Scientist: The site on FliE, the flagellar hook-basal body protein of an unclassified gammaproteobacterium, has an arginine standing amid hydrophobic side chains. Here are the starting sequences.

Target: MSTPEISQVLAQMRLMAAQAGSPAAKATPAAEDVSFQALLGKSIDKVNDMQQQAEALKTGFETGEPGVDLAQVMIASQKAGLAFAAMTEVRNKLVEAYKDVMNMPL

Minibinder: SRLIRRLKRRLRRMEREFKDFVLDFLRKLINALDVEMDKIELKKYPPPSFLRDENGNPINVEENLDEIERRVRRIKALEELIRELEAAQ

Co-folded model of the target and the binder:
């Protein structure tokens, strides 16, 4: 195993960590003490909350709830969909890293 | 050159152990993410406080990444030593 291959695996893991914490890292300079596991867990929680909010707005619009319009539903649904897609991309990059390590010449 | 051959065998063992460690960590993490993504799609809750492997044990991602970095440092140090010993022959 060569140093460039090891560095590539670490770079992929650091990129995945940066993607998971990207919005939080921008907003909080002290984020360097926050573990990757905590950032990943927060990202999962955020996706779950956004999905639940979008479903609640969709239901409110469908039942005629005052104050809920189609634009609110569409924006919330789009944000939730983008957040879920970002988490799917993190998962796919982990699978790619797994394949890269599996195929290392050892 | 017996020393160099012995060090190269140790390097290969360390590399195999590193590969096994990383694959096991990634497999556990991918599986745990898949479980949590499935819960989100099925609208189950509460959200997790931490990811768990198939045995229910918490996956400490930071600890695993630290161990990976330590193993990489040891491998690089041994590669450098072998390179220096070969150049001295």

How does the binder sit?

Colleague: Its first helix runs along the target's Phe84 to Met102, with binder Asp34 forming a salt bridge to that arginine, Arg91. Its second helix meets the target's N-terminal region and Phe36. All structures and binding effects here come from computational prediction, not measurement.

Scientist: The first round changes leucine 33 to proline and glutamate 41 to alanine, both in the binder's first helix. What happens?

Colleague: The pair is predicted to impair binding severely. Leu33 lies against the target's Leu40, Ile44 and Arg91, and Glu41 against its Phe84, but the variant has no reliable placement. Proline lacks a backbone hydrogen-bond donor and may disrupt the helix, though the two changes can't be separated.

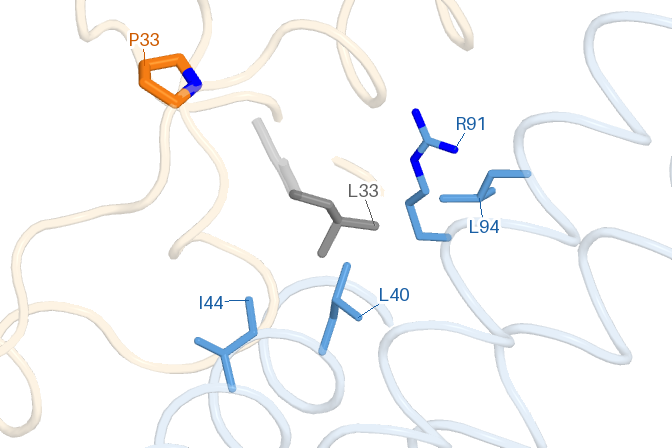
Leucine 33 to proline, overlaid on the earlier pose near target Leu40, Ile44 and Arg91, with the old side chain gray, the new orange and target residues blue. Here and below, any dashes link polar atoms that lie close in one sampled model; the text counts only contacts that most of the models share.

Scientist: What about valine 22 to tyrosine and glutamate 41 to glycine, in the same helix?

Colleague: They are expected to reduce affinity. Tyr22 keeps valine's contact with target Val101 and also reaches Val9 and Met13, while Gly41 gives up Phe84. Binder Val61 also loses a backbone hydrogen bond to target Gln37. The ring may crowd the site, or glycine may loosen the helix.

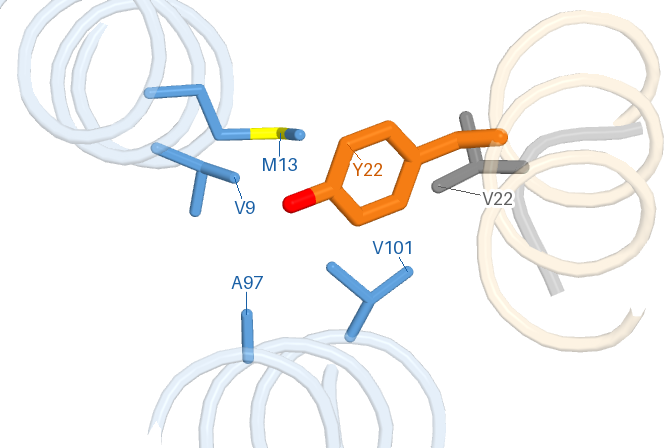
Valine 22 to tyrosine, with target Val9, Met13 and Val101.

Scientist: Isoleucine 40 to aspartate in the first helix, with valine 61 to alanine in the second?

Colleague: A large loss of affinity is predicted, with no dependable pose. Ile40 normally meets the target's Val47, Gln51 and Phe84, and Val61 its Phe36 and Gln37. A charge in a largely nonpolar patch could be costly, as could the smaller alanine.

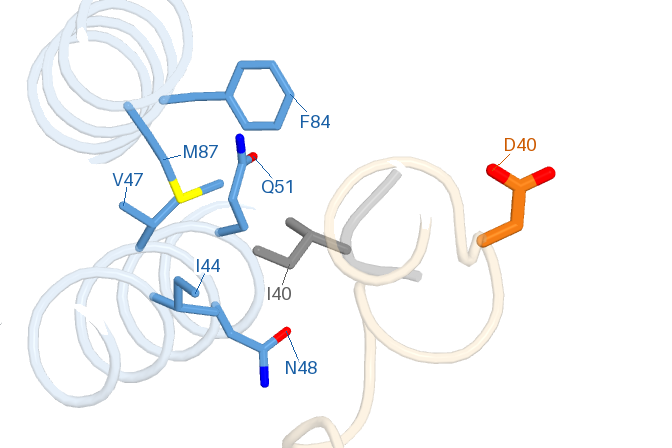
Isoleucine 40 to aspartate, overlaid on the earlier pose near target Val47, Gln51 and Phe84.

Scientist: And methionine 37 to proline in the first helix, with leucine 65 to isoleucine in the second?

Colleague: Predicted binding stays about level, so the starting design remains the running best. The pose is different, however. Position 37 trades the target's Phe84, Met87, Thr88 and Arg91 for Ala76, and position 65 trades Met13 and Phe36 for Glu89, Val90 and Lys93. That says little about tolerance in the original arrangement.

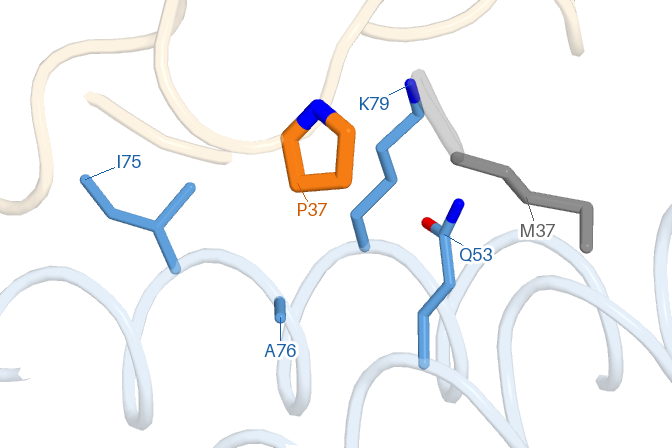
Methionine 37 to proline, with the old binder overlaid on the new pose near target Ala76 and Lys79.

Scientist: Valine 22 to leucine and isoleucine 30 to methionine, both in the first helix?

Colleague: These are expected to reduce affinity sharply. Leu22 adds target Val9 to Val101, and Met30 adds Tyr98 to Leu94 and Val95. The contacts don't explain the loss, though longer side chains might fit less snugly.

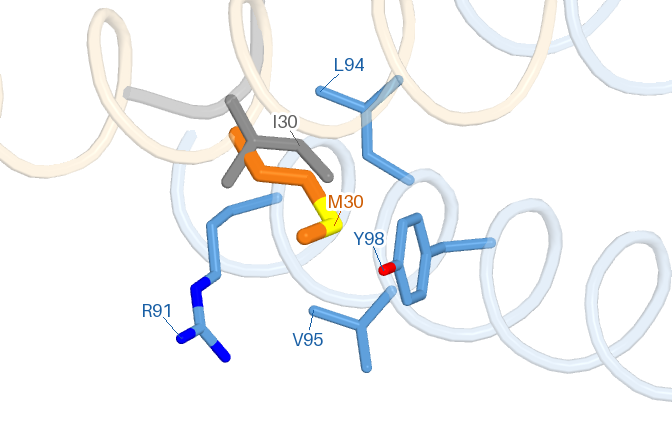
Isoleucine 30 to methionine, with target Leu94, Val95 and Tyr98.

Scientist: Arginine 27 to serine and glutamate 41 to serine, again in that helix?

Colleague: Affinity is expected to hold steady, and neither is kept. Position 27 only grazes target Tyr98 either way, while Ser41 retains just a faint touch of Phe84. Both long, charged side chains seem dispensable.

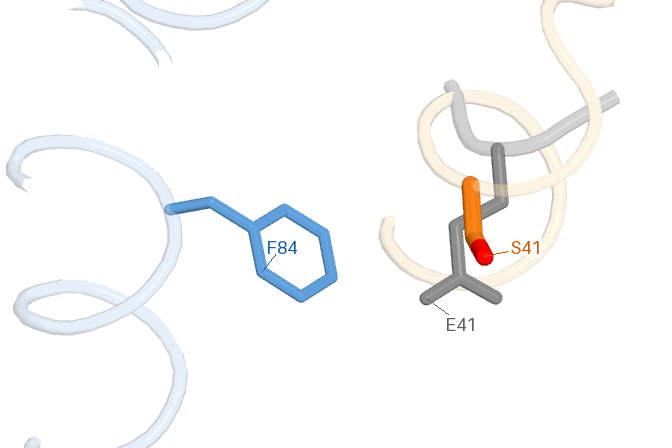
Glutamate 41 to serine, with target Phe84.

Scientist: Asparagine 60 to glutamine in the connecting loop, and isoleucine 68 to alanine in the second helix?

Colleague: Together they are predicted to impair binding greatly, leaving no trustworthy pose. Asn60 hardly reaches target Gln37, whereas Ile68 rests on Leu10 and Met13. Removing that hydrophobic bulk is the likelier cause, though unproven.

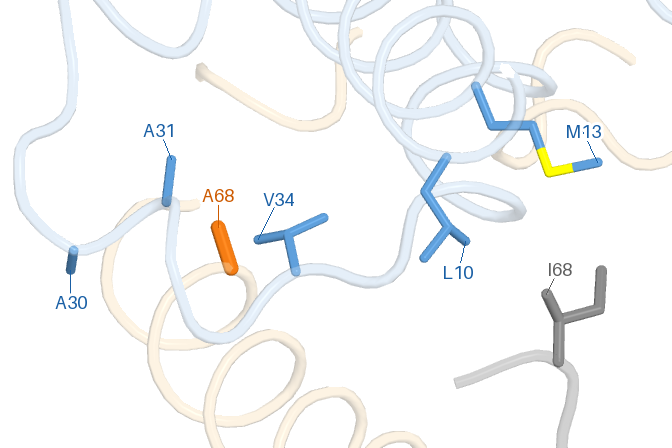
Isoleucine 68 to alanine, overlaid on the earlier pose near target Leu10 and Met13.

Scientist: Proline 48 to glycine in the loop, and glutamate 62 to aspartate in the second helix?

Colleague: This pair is predicted to improve binding and becomes the running best. The pose shifts, and Gly48 gives up proline's contact with target Ile44. Where Glu62 simply leaned on target Ser35, Asp62 hydrogen-bonds to it and to the backbone of Phe36 and Gln37. A short carboxylate suits the exposed backbone at the start of a target helix, although glycine's flexibility may contribute too.

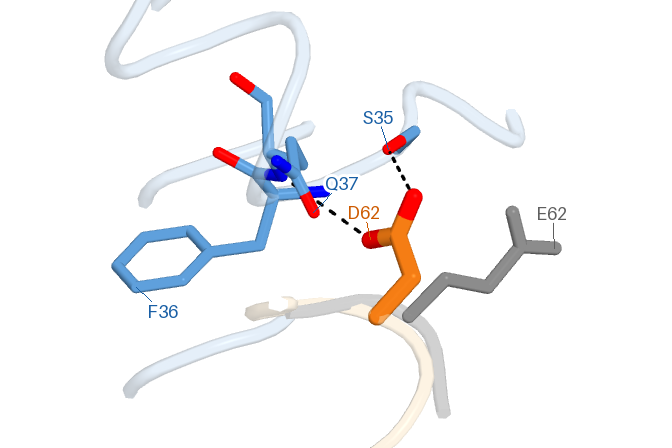
Glutamate 62 to aspartate, with target Ser35, Phe36 and Gln37.

Scientist: Valine 22 to threonine and glutamate 36 to alanine, in the first helix?

Colleague: They are expected to enhance affinity, so both join the running best. Thr22 still meets target Val101, and position 36 still only brushes Ile44. The pose shifts, bringing binder Glu15 against target Met1, Phe18 against Met104 and Leu33 against Met87. Threonine preserves valine's compact shape and alanine favors helices, so better seating is plausible, but neither earns the credit alone.

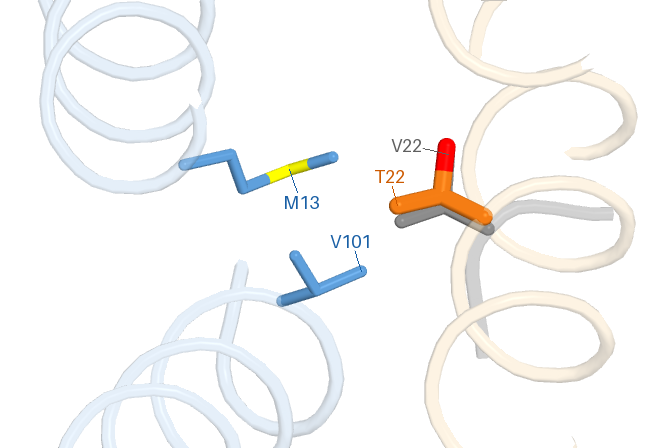
Valine 22 to threonine, with target Met13 and Val101.

Scientist: Methionine 37 to proline again, now with glutamate 79 to arginine in the second helix?

Colleague: Predicted affinity falls steeply, and the binder sits differently. Pro37 leaves the target's Phe84, Met87 and Thr88 and scarcely reaches Lys79. Binder position 79 swaps its hydrogen bond to target Thr3 for bonds to the backbone of Asp100 and Val101. Both Pro37 variants change pose, suggesting that methionine helps hold the original one.

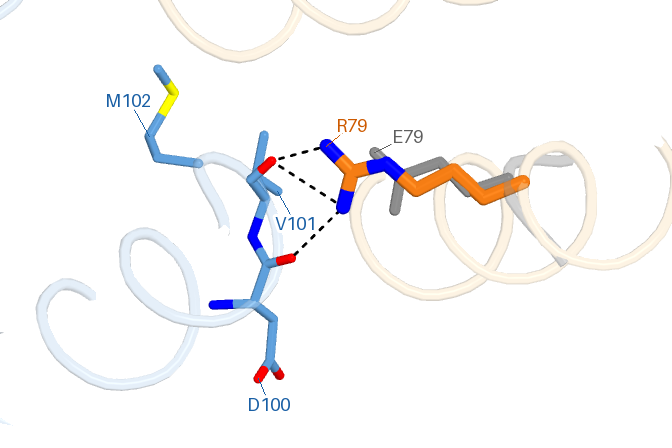
Glutamate 79 to arginine, with the old binder overlaid on the new pose near target Asp100 and Val101.

Scientist: Arginine 16 to glutamine and phenylalanine 18 to tyrosine, in the first helix?

Colleague: No real difference in affinity is predicted, so the running best stands. Gln16 moves closer to target Leu106, and Tyr18 keeps Met104 while exchanging Met1 for Ile6. Binder Glu79 loses its bond to target Thr3, so gains and losses may cancel.

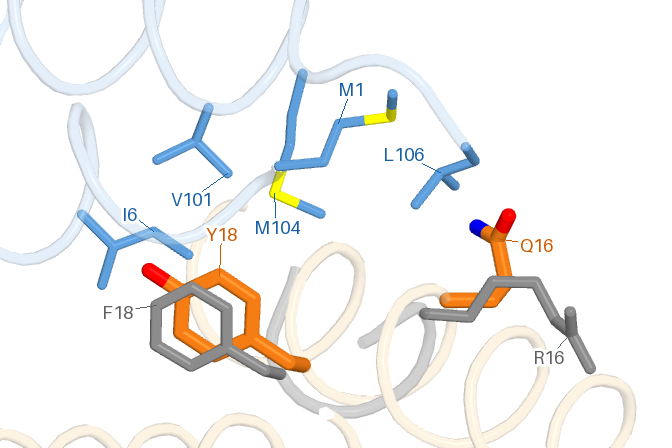
Phenylalanine 18 to tyrosine and arginine 16 to glutamine, with target Ile6, Met104 and Leu106.

Scientist: Phenylalanine 18 to asparagine and arginine 27 to lysine, also there?

Colleague: Binding is predicted to suffer badly, and no convincing pose emerges. Arg27 is marginal beside target Tyr98, but Phe18 contacts Met1 and Met104. A small polar amide probably can't replace a ring among those methionines.

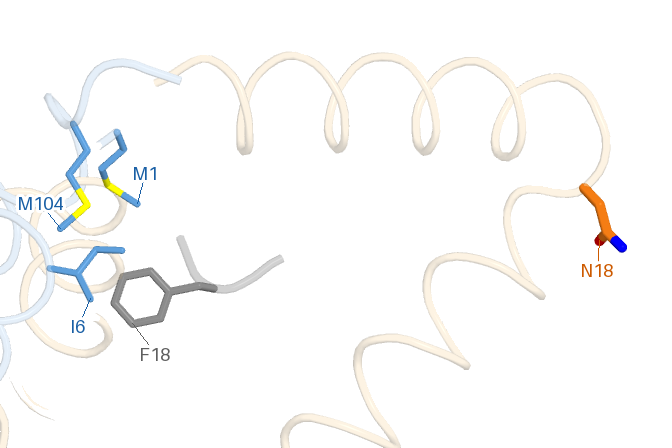
Phenylalanine 18 to asparagine, overlaid on the earlier pose near target Met1, Ile6 and Met104.

Scientist: Isoleucine 40 to tyrosine in the first helix, with isoleucine 59 to threonine in the loop?

Colleague: Those are expected to reduce affinity substantially. Ile40 sits against the target's Asn48, Gln51 and Phe84, whereas Tyr40 finds no lasting partner, and binder Leu33 loses target Met87. Position 59 stays at the fringe of target Gln37. The ring may fit poorly, though threonine could also unsettle the loop.

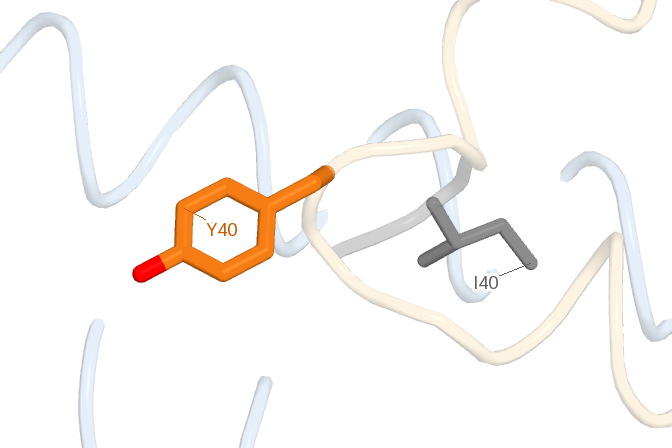
Isoleucine 40 to tyrosine, with the old binder overlaid on the new pose and no target residue close enough to draw.

Scientist: Lysine 19 to leucine in the first helix, and asparagine 60 to serine in the loop?

Colleague: The combination is predicted to impair binding. Leu19 keeps the target's Val101 and Leu106 and adds Met1 and Met104, but cannot make lysine's hydrogen bond to the Met102 backbone. That may matter, although binder Val61 and Asp62 also loosen against target Gln37, which position 60 still just skims.

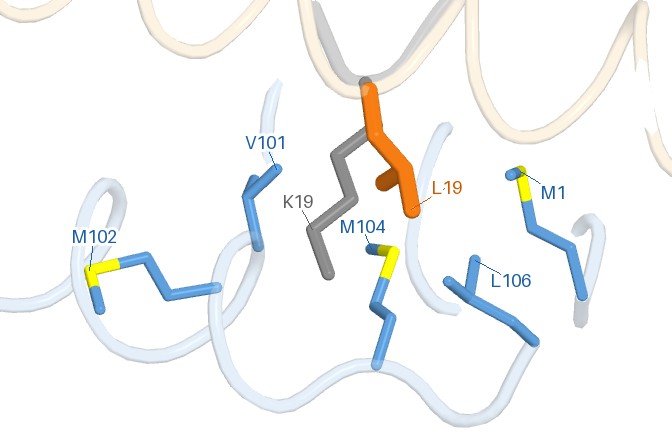
Lysine 19 to leucine, with target Met1, Val101, Met102, Met104 and Leu106.

Scientist: Leucine 33 to phenylalanine and glutamate 41 to arginine, in the first helix?

Colleague: Expected affinity is essentially unchanged, and neither is adopted. Phe33 keeps the target's Ile44, Met87 and Arg91 and adds Val90 and Leu94, so there seems to be room for a ring. Arg41 still lies against target Phe84 despite the reversed charge.

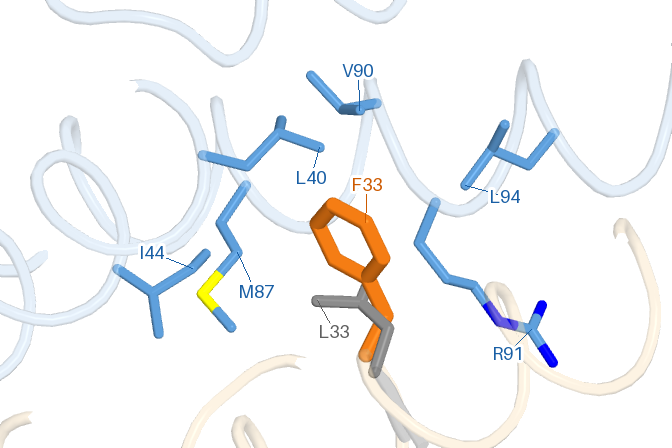
Leucine 33 to phenylalanine, with target Ile44, Met87, Val90, Arg91 and Leu94.

Scientist: Leucine 23 to asparagine and leucine 33 to lysine, along the same helix?

Colleague: They are predicted to impair binding, and the pose changes. Position 23 leaves the target's Tyr98, Val101 and Met102 for Leu39, while Lys33 holds no consistent contact. Polar groups probably suit these hydrophobic patches poorly, and lysine might be repelled by target Arg91.

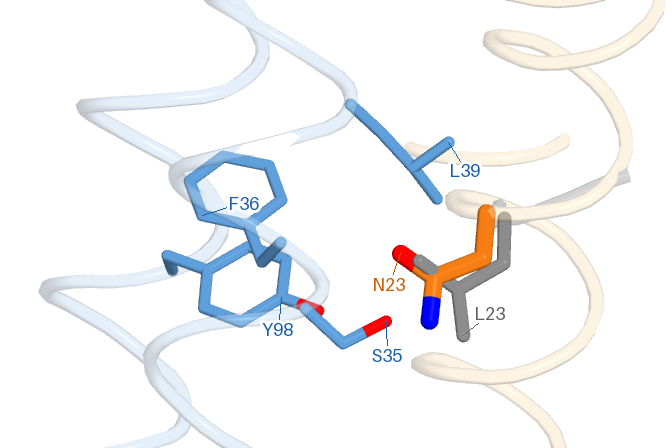
Leucine 23 to asparagine, with the old binder overlaid on the new pose near target Leu39 and Tyr98.

Scientist: Serine 49 to asparagine in the loop, and isoleucine 68 to valine in the second helix?

Colleague: Predicted binding hardly moves, so these aren't kept. Position 49 loses its slight touch of target Asp45, and Val68 leaves Met13, merely grazing Ile6 and Leu10. Valine may retain enough bulk where alanine perhaps does not.

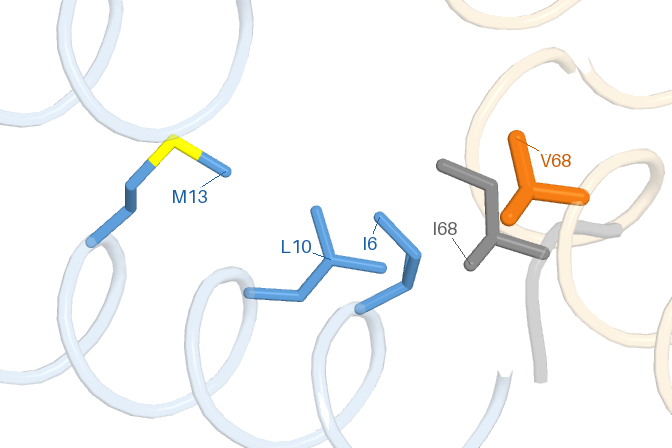
Isoleucine 68 to valine, with target Ile6, Leu10 and Met13.

Scientist: Which design is best overall?

Colleague: The one carrying valine 22 to threonine, glutamate 36 to alanine, proline 48 to glycine and glutamate 62 to aspartate. It is expected to have much higher affinity than the start, with a confidently modelled interface.

Final sequence: SRLIRRLKRRLRRMEREFKDFTLDFLRKLINALDVAMDKIELKKYPPGSFLRDENGNPINVDENLDEIERRVRRIKALEELIRELEAAQ

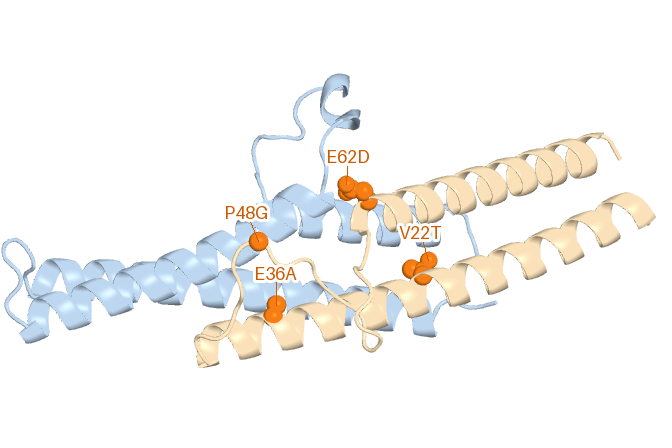
The final complex, with the target pale blue, the binder pale orange and the changed side chains as orange spheres.

Scientist: So what does this target want from a binder?

Colleague: Allowing that changes came in pairs, the predictions favor a hydrophobic first-helix face: a ring at 18, Leu23, Leu26, Ile30, leucine or phenylalanine at 33, Met37 and Ile40. Position 22 suits something compact, like threonine. On the second helix, Leu65 and a branched hydrophobic residue at 68 cover the region around target Met13.

The favored polar anchors are binder Asp62 at the target's Ser35 to Gln37 and Lys19 at its Met102 backbone, alongside salt bridges from Asp34 to target Arg91 and Glu69 to target Arg14. Binder positions 27 and 41 look fairly permissive. The predictions argue against proline within the first helix, polar replacements at 18, 23, 33 or 40, extra bulk at 22 or 40, and alanine at 68.